Side-chain edits in a minibinder against a Shewanella periplasmic protein

The target was the ABC-type amino acid transport/signal transduction systems periplasmic component/domain-like protein from Shewanella.

Target sequence: MTSLRTRHLTLLFLLLFSPLFLPCSQADEYTFASIEFEPFGYVEDGAIKGIIPDIARAIADEANIQIEITLLPYSRVVNYIKNGNADFAIFSRNSDNDDEVDYISLLFIQNVILLTKKGNPLLSHEEIYDPDKVASIGYLRGTNFCPEILLDDRLSTFELKDFTQGLKMLNSNRISAFLTIDNTALYESKKLGLQSSFEFPGLSLKTIEAWLQVPKQGSTDNPLPIGKIRSATEKLTTEGKVDEILQQYLITN

Starting binder sequence: GFFDPESVKIELRIQFKKKGRNASDEIIKRAADEFLKRYEAADDDEDPFDIAERVYRKFFGPDSQ

Modelled complex:
């Protein structure tokens, strides 16, 4: 009887003190949708990592907000923002989305490139059609950023299974060029120890702009503080924090 | 990829060409409409390239007439 009464009094005492230490869940928490594509967004050792989550966390810290990050395939991130299922995201600006999204800040640019093996530099667009320099173009399924290349009947294109296969085939001359994104190609080449085997930075075909984006029809119950987000993002960009994050993934040994 | 309505048309044209079909603009427009209908109804984890394969078979399969 005494132990039950003592345990009961201890439980009551802890309950009376609990409000003092209850974490305040009333702080507004927002959702951030990130693409899942290494090094831009991925899971490592049970944690969400990558260029885009790191930028999102830096913005949240500077804006004094809390976020929950969800990793999704690229097309689902786009749909989440267009439909208001996430509060903000970072992905490529596309004018087809202008009626559903607002573009808050440019964060970084990337190039769609043709990458060739060292010793075969492409110095102009005309050289794409020289069969002595470009006999075959490998590409990953779904990388349709350059349909003018992939649909050109004068060019021989070859769909690849994965990035590692593509880089190994390029290194062994089984393809002449690799249609890809510069940042991803640099990252994956470094992972394989092959970055010196290729003609970086490659022939740029177009640029892709990664923008912070929010839905036009966002939450009315818990609206994202867009002014604070914009100010935080612009400050981090001006101070070089965004470039620092990019370098941590793209340049480090 | 299948990022927006324009990229859907581009990706379907690439996928159909890989299967030996140089589809007309009219067929691509109708195929893109069918793709978007199916994609909207699909689960979030559905592979959109499997959807594209089913759309291809609707327009060019044995029972496409």
């Amino acid at each position: 009887m005494t132990s039950l009464r003592t345990r009961h009094l201890t439980l009551l005492f802890l309950l009376l003190f609990s409000p003092l230490f209850l974490p305040c869940s009333q702080a507004d928490e927002y959702t951030f949708a990130s693409i899942e594509f290494e090094p831009f967004g991925y899971v490592e050792d049970g944690a969400i990592k990558g260029i885009i989550p790191d930028i999102a966390r830096a913005i949240a810290d500077e804006a004094n907000i809390q976020i929950e990050i969800t990793l999704l395939p690229y097309s689902r991130v786009v749909n989440y923002i267009k439909n208001g299922n996430a509060d903000f995201a970072i992905f490529s600006r596309n004018s087809d989305n202008d009626d559903e999204v607002d573009y808050i800040s440019l964060l970084f640019i990337q190039n769609v490139i043709l990458l060739t093996k060292k010793g075969n530099p492409l110095l102009s667009h005309e050289e794409i059609y020289d069969p002595d320099k470009v006999a075959s173009i490998g590409y990953l399924r779904g990388t349709n950023f350059c349909p003018e290349i992939l649909l050109d009947d004068r060019l021989s294109t070859f769909e690849l299974k994965d990035f590692t296969q593509g880089l190994k085939m390029l290194n062994s001359n089984r393809i002449s060029a690799f249609l890809t994104i510069d940042n991803t190609a640099l990252y994956e080449s470094k992972k394989l120890g092959l970055q010196s085997s290729f003609e970086f930075p490659g022939l740029s075909l177009k640029t892709i702009e990664a923008w912070l984006q929010v839905p036009k029809q966002g939450s009315t119950d818990n609206p994202l503080p867009i002014g604070k987000i914009r100010s935080a993002t612009e400050k981090l960009t001006t101070e070089g924090k965004v470039d620092e994050i990019l370098q941590q993934y793209l340049i480090t040994n | 990829g299948f990022f927006d309505p324009e990229s859907v048309k581009i990706e379907l044209r690439i996928q159909f060409k890989k299967k030996g079909r140089n589809a007309s603009d009219e067929i691509i427009k109708r195929a893109a409409d069918e793709f978007l209908k199916r994609y909207e109804a699909a689960d979030d984890d559905e592979d959109p390239f499997d959807i594209a394969e089913r759309v291809y078979r609707k327009f060019f399969g044995p029972d496409s007439q």

All structures and binding changes were predicted computationally, and none was measured in the laboratory.

In the first variant, with glycine in place of binder Asp4 and glutamine in place of Lys18, predicted recognition of the target improved. Asp4, in the N-terminal loop, had hydrogen-bonded to target Asn94 but lay near target Asp96, so its removal may have relieved charge repulsion. In helix 1, Gln18 exchanged a salt bridge with target Glu159 for a hydrogen bond to target Tyr139. This variant became the parent for further edits.

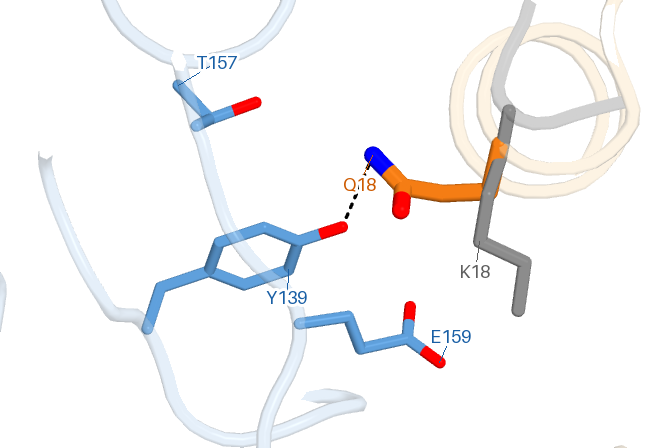
Glutamine in place of Lys18 near target Tyr139 and Glu159, with the old side chain gray, the new one orange and target residues blue. Only one of the repeated predictions is pictured each time, with dashes for its possible hydrogen bonds; the discussion ignores those that don't recur across predictions.

Modeling suggested that, with glycine in place of Phe3 and phenylalanine in place of Tyr39, the binder gained affinity. Gly3 largely gave up contact with target Tyr74 and Val78, whereas Phe39 in helix 2 extended its packing from target Arg76 to Ser75 and Asn79. Losing the hydroxyl may have seated the ring better, although neither edit was tested alone. Both were kept.

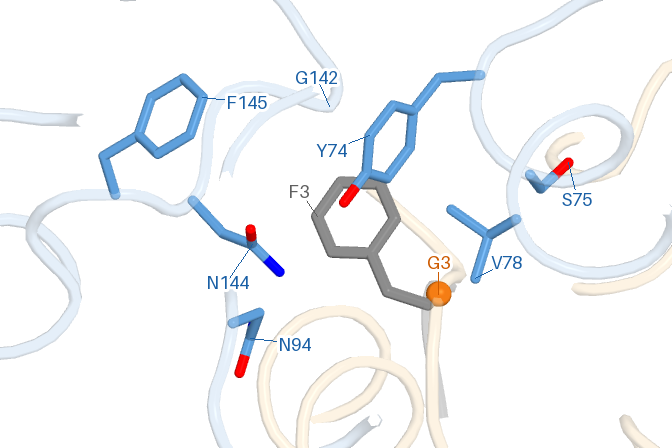
Glycine in place of Phe3, near target Tyr74 and Val78.

Methionine in place of Glu11 and leucine in place of Lys17 yielded a binder predicted to grip far less firmly than the parent. Helix 1 lost a hydrogen bond to target Asn144 and a salt bridge to target Asp153, neither of which a hydrophobic side chain could replace. The edits were discarded.

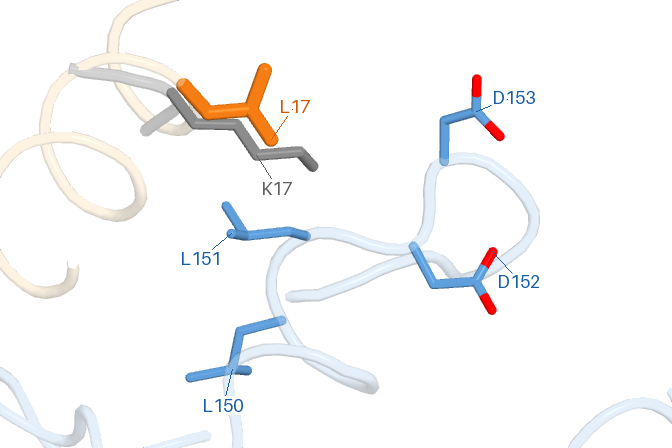
Leucine in place of Lys17, near target Leu151 and Asp153.

Asparagine in place of Ile10 and histidine in place of Gln15 amounted to a downgrade in computed binding. Asn10 still met target Pro147 but no longer target Asn144, and His15 lacked the glutamine's hydrogen bond to target Glu159. Either loss could have loosened helix 1, and the parent was retained.

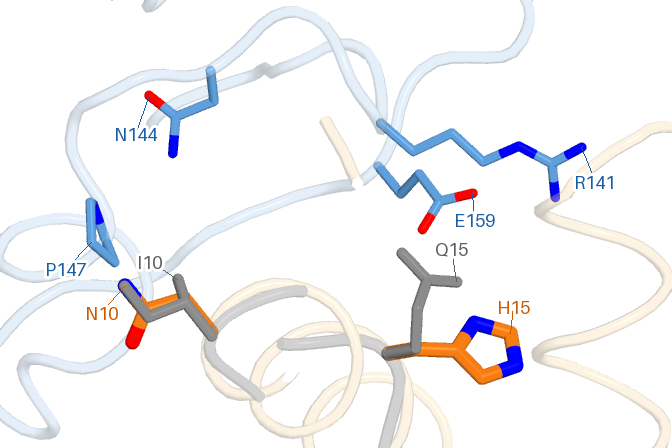
Asparagine in place of Ile10 and histidine in place of Gln15, near target Pro147 and Glu159.

With aspartate in place of Gly4 and arginine in place of Glu11, predicted binding came out far weaker than for the parent. The complex could not be modeled reliably, so renewed repulsion from target Asp96 and loss of the bond to target Asn144 remained conjectures. Neither edit was kept.

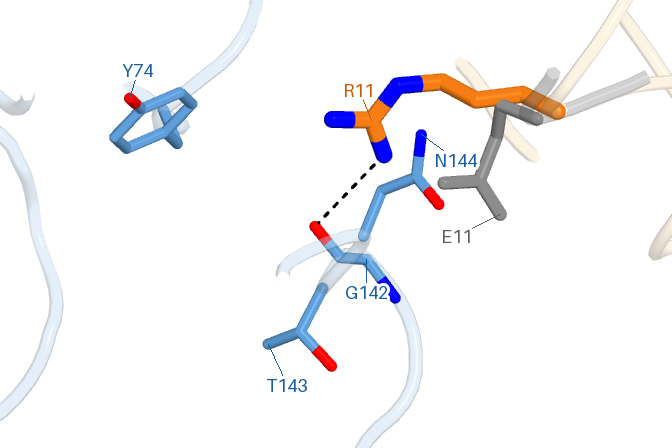
Arginine in place of Glu11, near target Gly142 and Asn144.

When isoleucine stood in place of Phe2 and serine in place of Gln18, the modeled hold loosened. Phe2 had made only glancing contact. The short Ser18 hydrogen-bonded to target Glu159 but lost the bonds to target Tyr139 and Thr157, suggesting that reach mattered here. The parent stood.

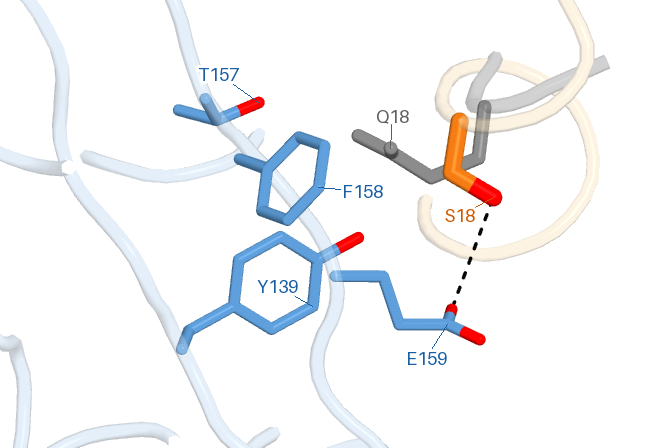
Serine in place of Gln18, near target Tyr139, Thr157 and Glu159.

In the variant with histidine in place of Asp44 and isoleucine in place of Phe49, predicted recognition was poorer. His44, in the loop before helix 3, preserved a hydrogen bond to target Tyr80 but not the salt bridge to target Arg76. Ile49 lay against target Arg141 and Gly142 as the ring had. The lost charge was one plausible cause, and both edits were dropped.

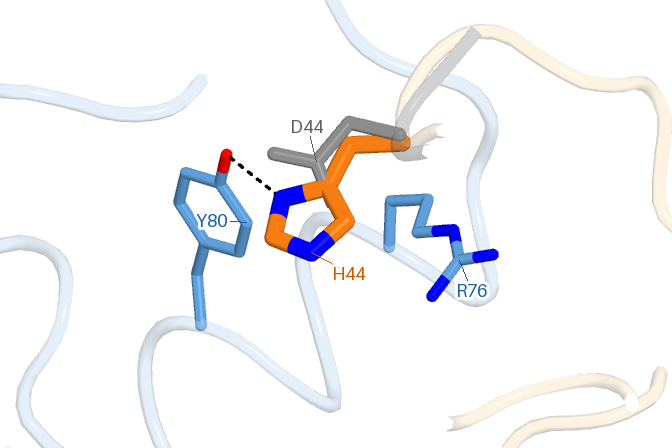
Histidine in place of Asp44, near target Arg76 and Tyr80.

Modeling indicated that tryptophan in place of Gln18 and aspartate in place of Pro48 raised affinity. Trp18 traded hydrogen bonds for packing against target Phe158 and Glu159. In helix 3, Asp48 offered a hydrogen-bond acceptor to target Ser75, which proline had only grazed. The pair was carried forward.

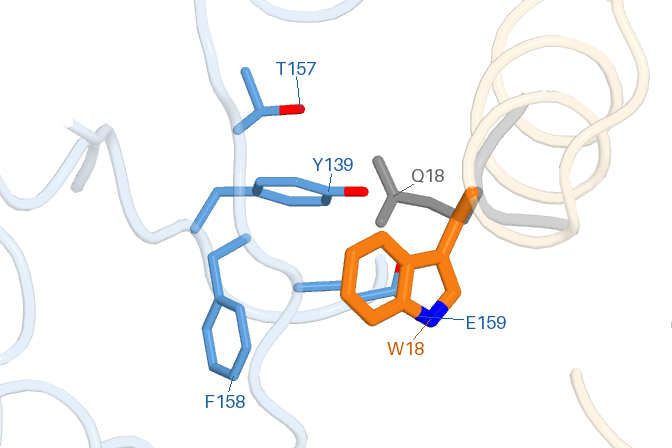
Tryptophan in place of Gln18, near target Tyr139, Phe158 and Glu159.

Glutamine in place of Phe2 and histidine in place of Gln15 gave a binder expected to grip less firmly, and it was set aside. Gln2 merely brushed the target, while His15 lost contact with target Arg141 and Glu159. Both His15 variants had thus fallen behind, which implicated that edit without isolating it.

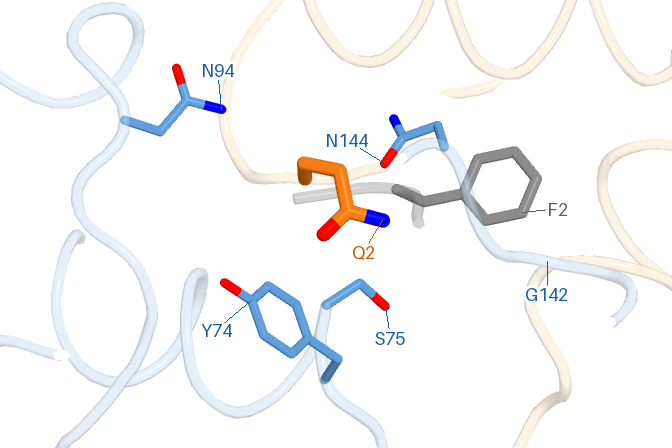
Glutamine in place of Phe2, near target Tyr74 and Ser75.

Glutamine in place of Trp18 and glutamate in place of Lys37 were roughly neutral for predicted binding and were not adopted. Gln18 regained its hydrogen bond to target Tyr139, and position 37 in helix 2 had no lasting target contact. Either residue therefore seemed adequate at position 18, hinting that the earlier gain owed more to Asp48.

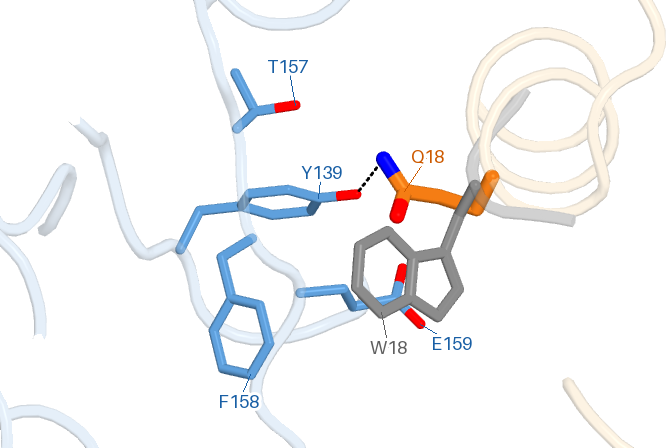
Glutamine in place of Trp18, near target Tyr139 and Glu159.

With methionine in place of Pro5 and isoleucine in place of Ala52, computed binding came out about equal to that of the parent, which was retained. Position 5 only skimmed target Asp96 before and after, and position 52 in helix 3 stayed outside the interface.

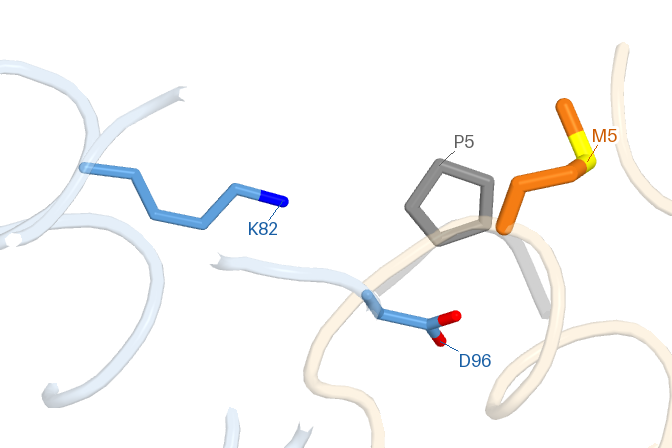
Methionine in place of Pro5, near target Lys82 and Asp96.

Once aspartate was in place of Gly4 and leucine in place of Ile10, the predicted hold loosened. Leu10 preserved the packing against target Asn144 and Pro147. Asp4 recovered its bond to target Asn94 but again approached target Asp96, which lost its backbone hydrogen bonds with binder Glu6 and Ser7. Repulsion seemed the likelier cause, and the variant was rejected.

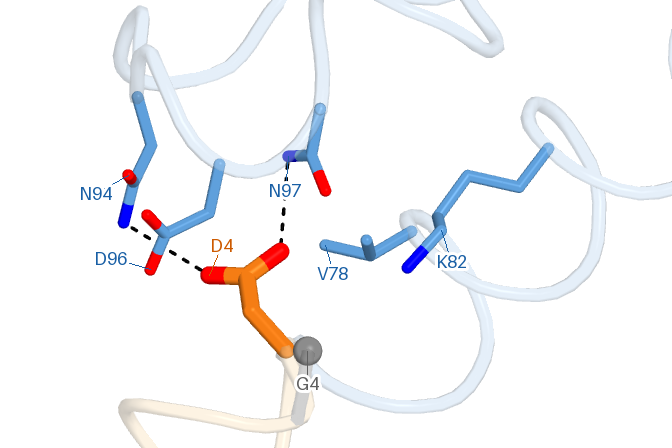
Aspartate in place of Gly4, near target Asn94 and Asp96.

In the variant with methionine in place of Gly1 and valine in place of Gly3, modeled recognition improved. Met1 gave up a backbone hydrogen bond with target Gly142 but settled against target Tyr74 and Phe145. Val3 covered target Tyr74, Ser75 and Val78, where glycine had made little contact. Together they probably buried this largely hydrophobic patch, and the variant became the parent.

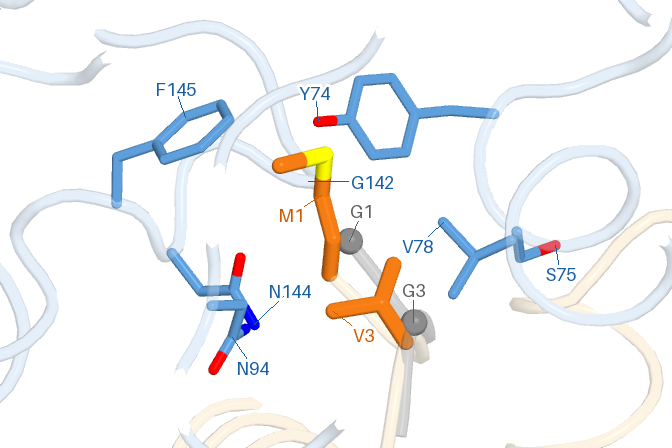
Methionine in place of Gly1 and valine in place of Gly3, near target Tyr74, Val78 and Phe145.

Modeling suggested that, with glutamate in place of Phe39 and leucine in place of Phe49, the binder lost much affinity. Glu39 formed a salt bridge with target Arg76 but surrendered the ring's packing against target Ser75, Arg76 and Asn79. Leu49 kept target Arg141 but lost Gly142, and binder Met1 and Val3 left target Tyr74. One charge pair apparently could not repay so much lost packing, and the edits were dropped.

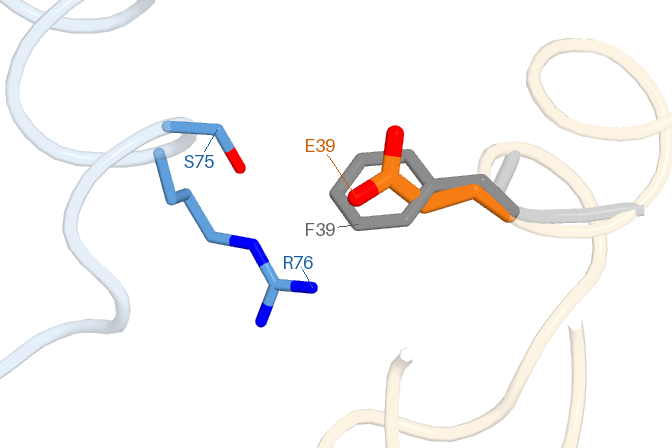
Glutamate in place of Phe39, near target Ser75 and Arg76, with the old binder laid onto the new pose.

Asparagine in place of both Gly4 and Ser7 yielded a far weaker predicted grip. Asn4 pressed against target Asp96, while binder positions 6 and 7 lost their backbone hydrogen bonds to it. The start of helix 1 may have needed small residues to approach closely, and the parent stood.

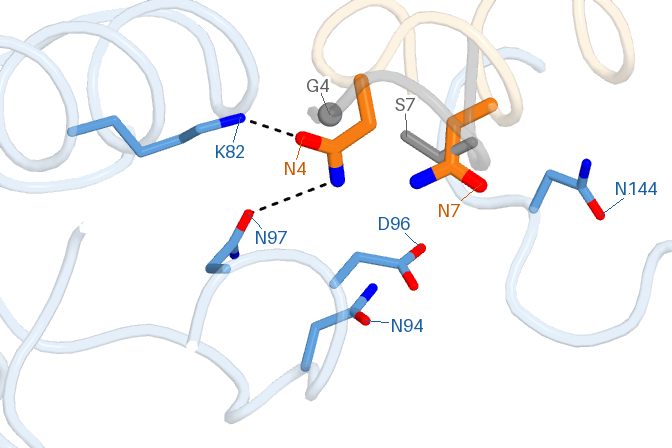
Asparagine in place of Gly4 and Ser7, near target Asn94 and Asp96.

Asparagine in place of Asp44 and lysine in place of Glu46 proved about neutral for computed binding and were not kept. Asn44 reproduced the packing against target Leu72, Arg76 and Tyr80 and the hydrogen bond to Tyr80, while loop position 46 remained peripheral. Charge at position 44 thus appeared dispensable in this parent.

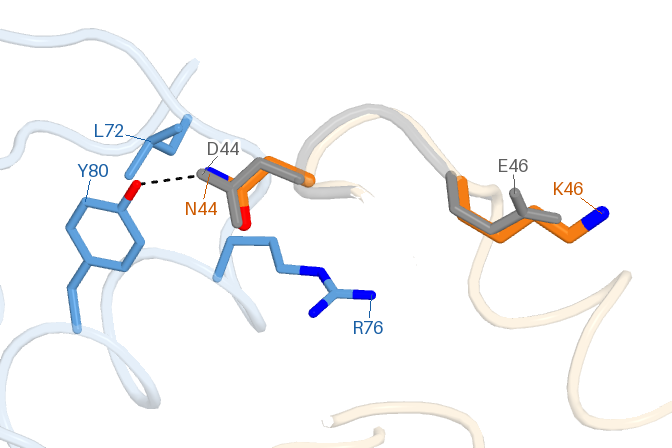
Asparagine in place of Asp44 and lysine in place of Glu46, near target Leu72, Arg76 and Tyr80.

When proline was in place of Glu6 and histidine in place of Asp44, the modeled hold loosened greatly. The binder shifted on the target. Pro6, lacking an amide hydrogen, lost the backbone bond to target Asp96, and His44 kept no hold on target Leu72 or Tyr80, making only a backbone bond to target Arg76. Either edit could have driven the shift, and both were discarded.

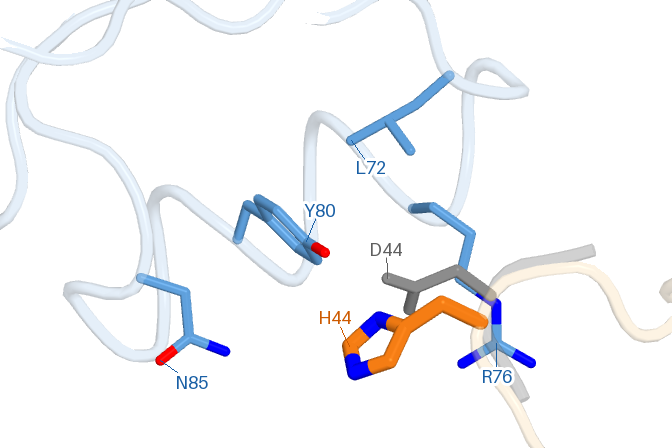
Histidine in place of Asp44, near target Leu72, Arg76 and Tyr80.

The best design was the variant that introduced Met1 and Val3, which also carried Gly4, Trp18, Phe39 and Asp48. Its interface was modeled with confidence, and its predicted binding was far better than that of the starting binder.

Final binder sequence: MFVGPESVKIELRIQFKWKGRNASDEIIKRAADEFLKRFEAADDDEDDFDIAERVYRKFFGPDSQ

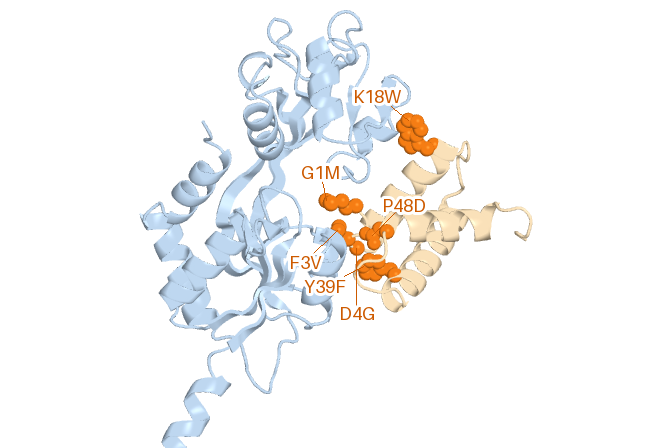
The final complex, with the target pale blue, the binder pale orange and side chains that differ from the start as orange spheres.

Although paired edits left individual contributions uncertain, the predictions favored hydrophobic residues at binder positions 1 and 3 against target Tyr74, Val78 and Phe145, and small, uncharged residues at positions 4 and 7 beside target Asp96. Along helix 1, they favored Ile10 and the unedited Ile14 over target Pro147, Glu11 bonded to target Asn144, Lys17 paired with target Asp153, glutamine at position 15, and tryptophan or glutamine at position 18. Elsewhere they favored Phe39 against target Arg76, aspartate or asparagine at position 44 beside target Tyr80, Asp48 bonded to target Ser75, and Phe49 over target Arg141 and Gly142. They disfavored variants with aspartate at position 4, proline at 6 or histidine at 15 or 44, and those that removed the polar groups at 11 and 17 or the rings at 39 and 49.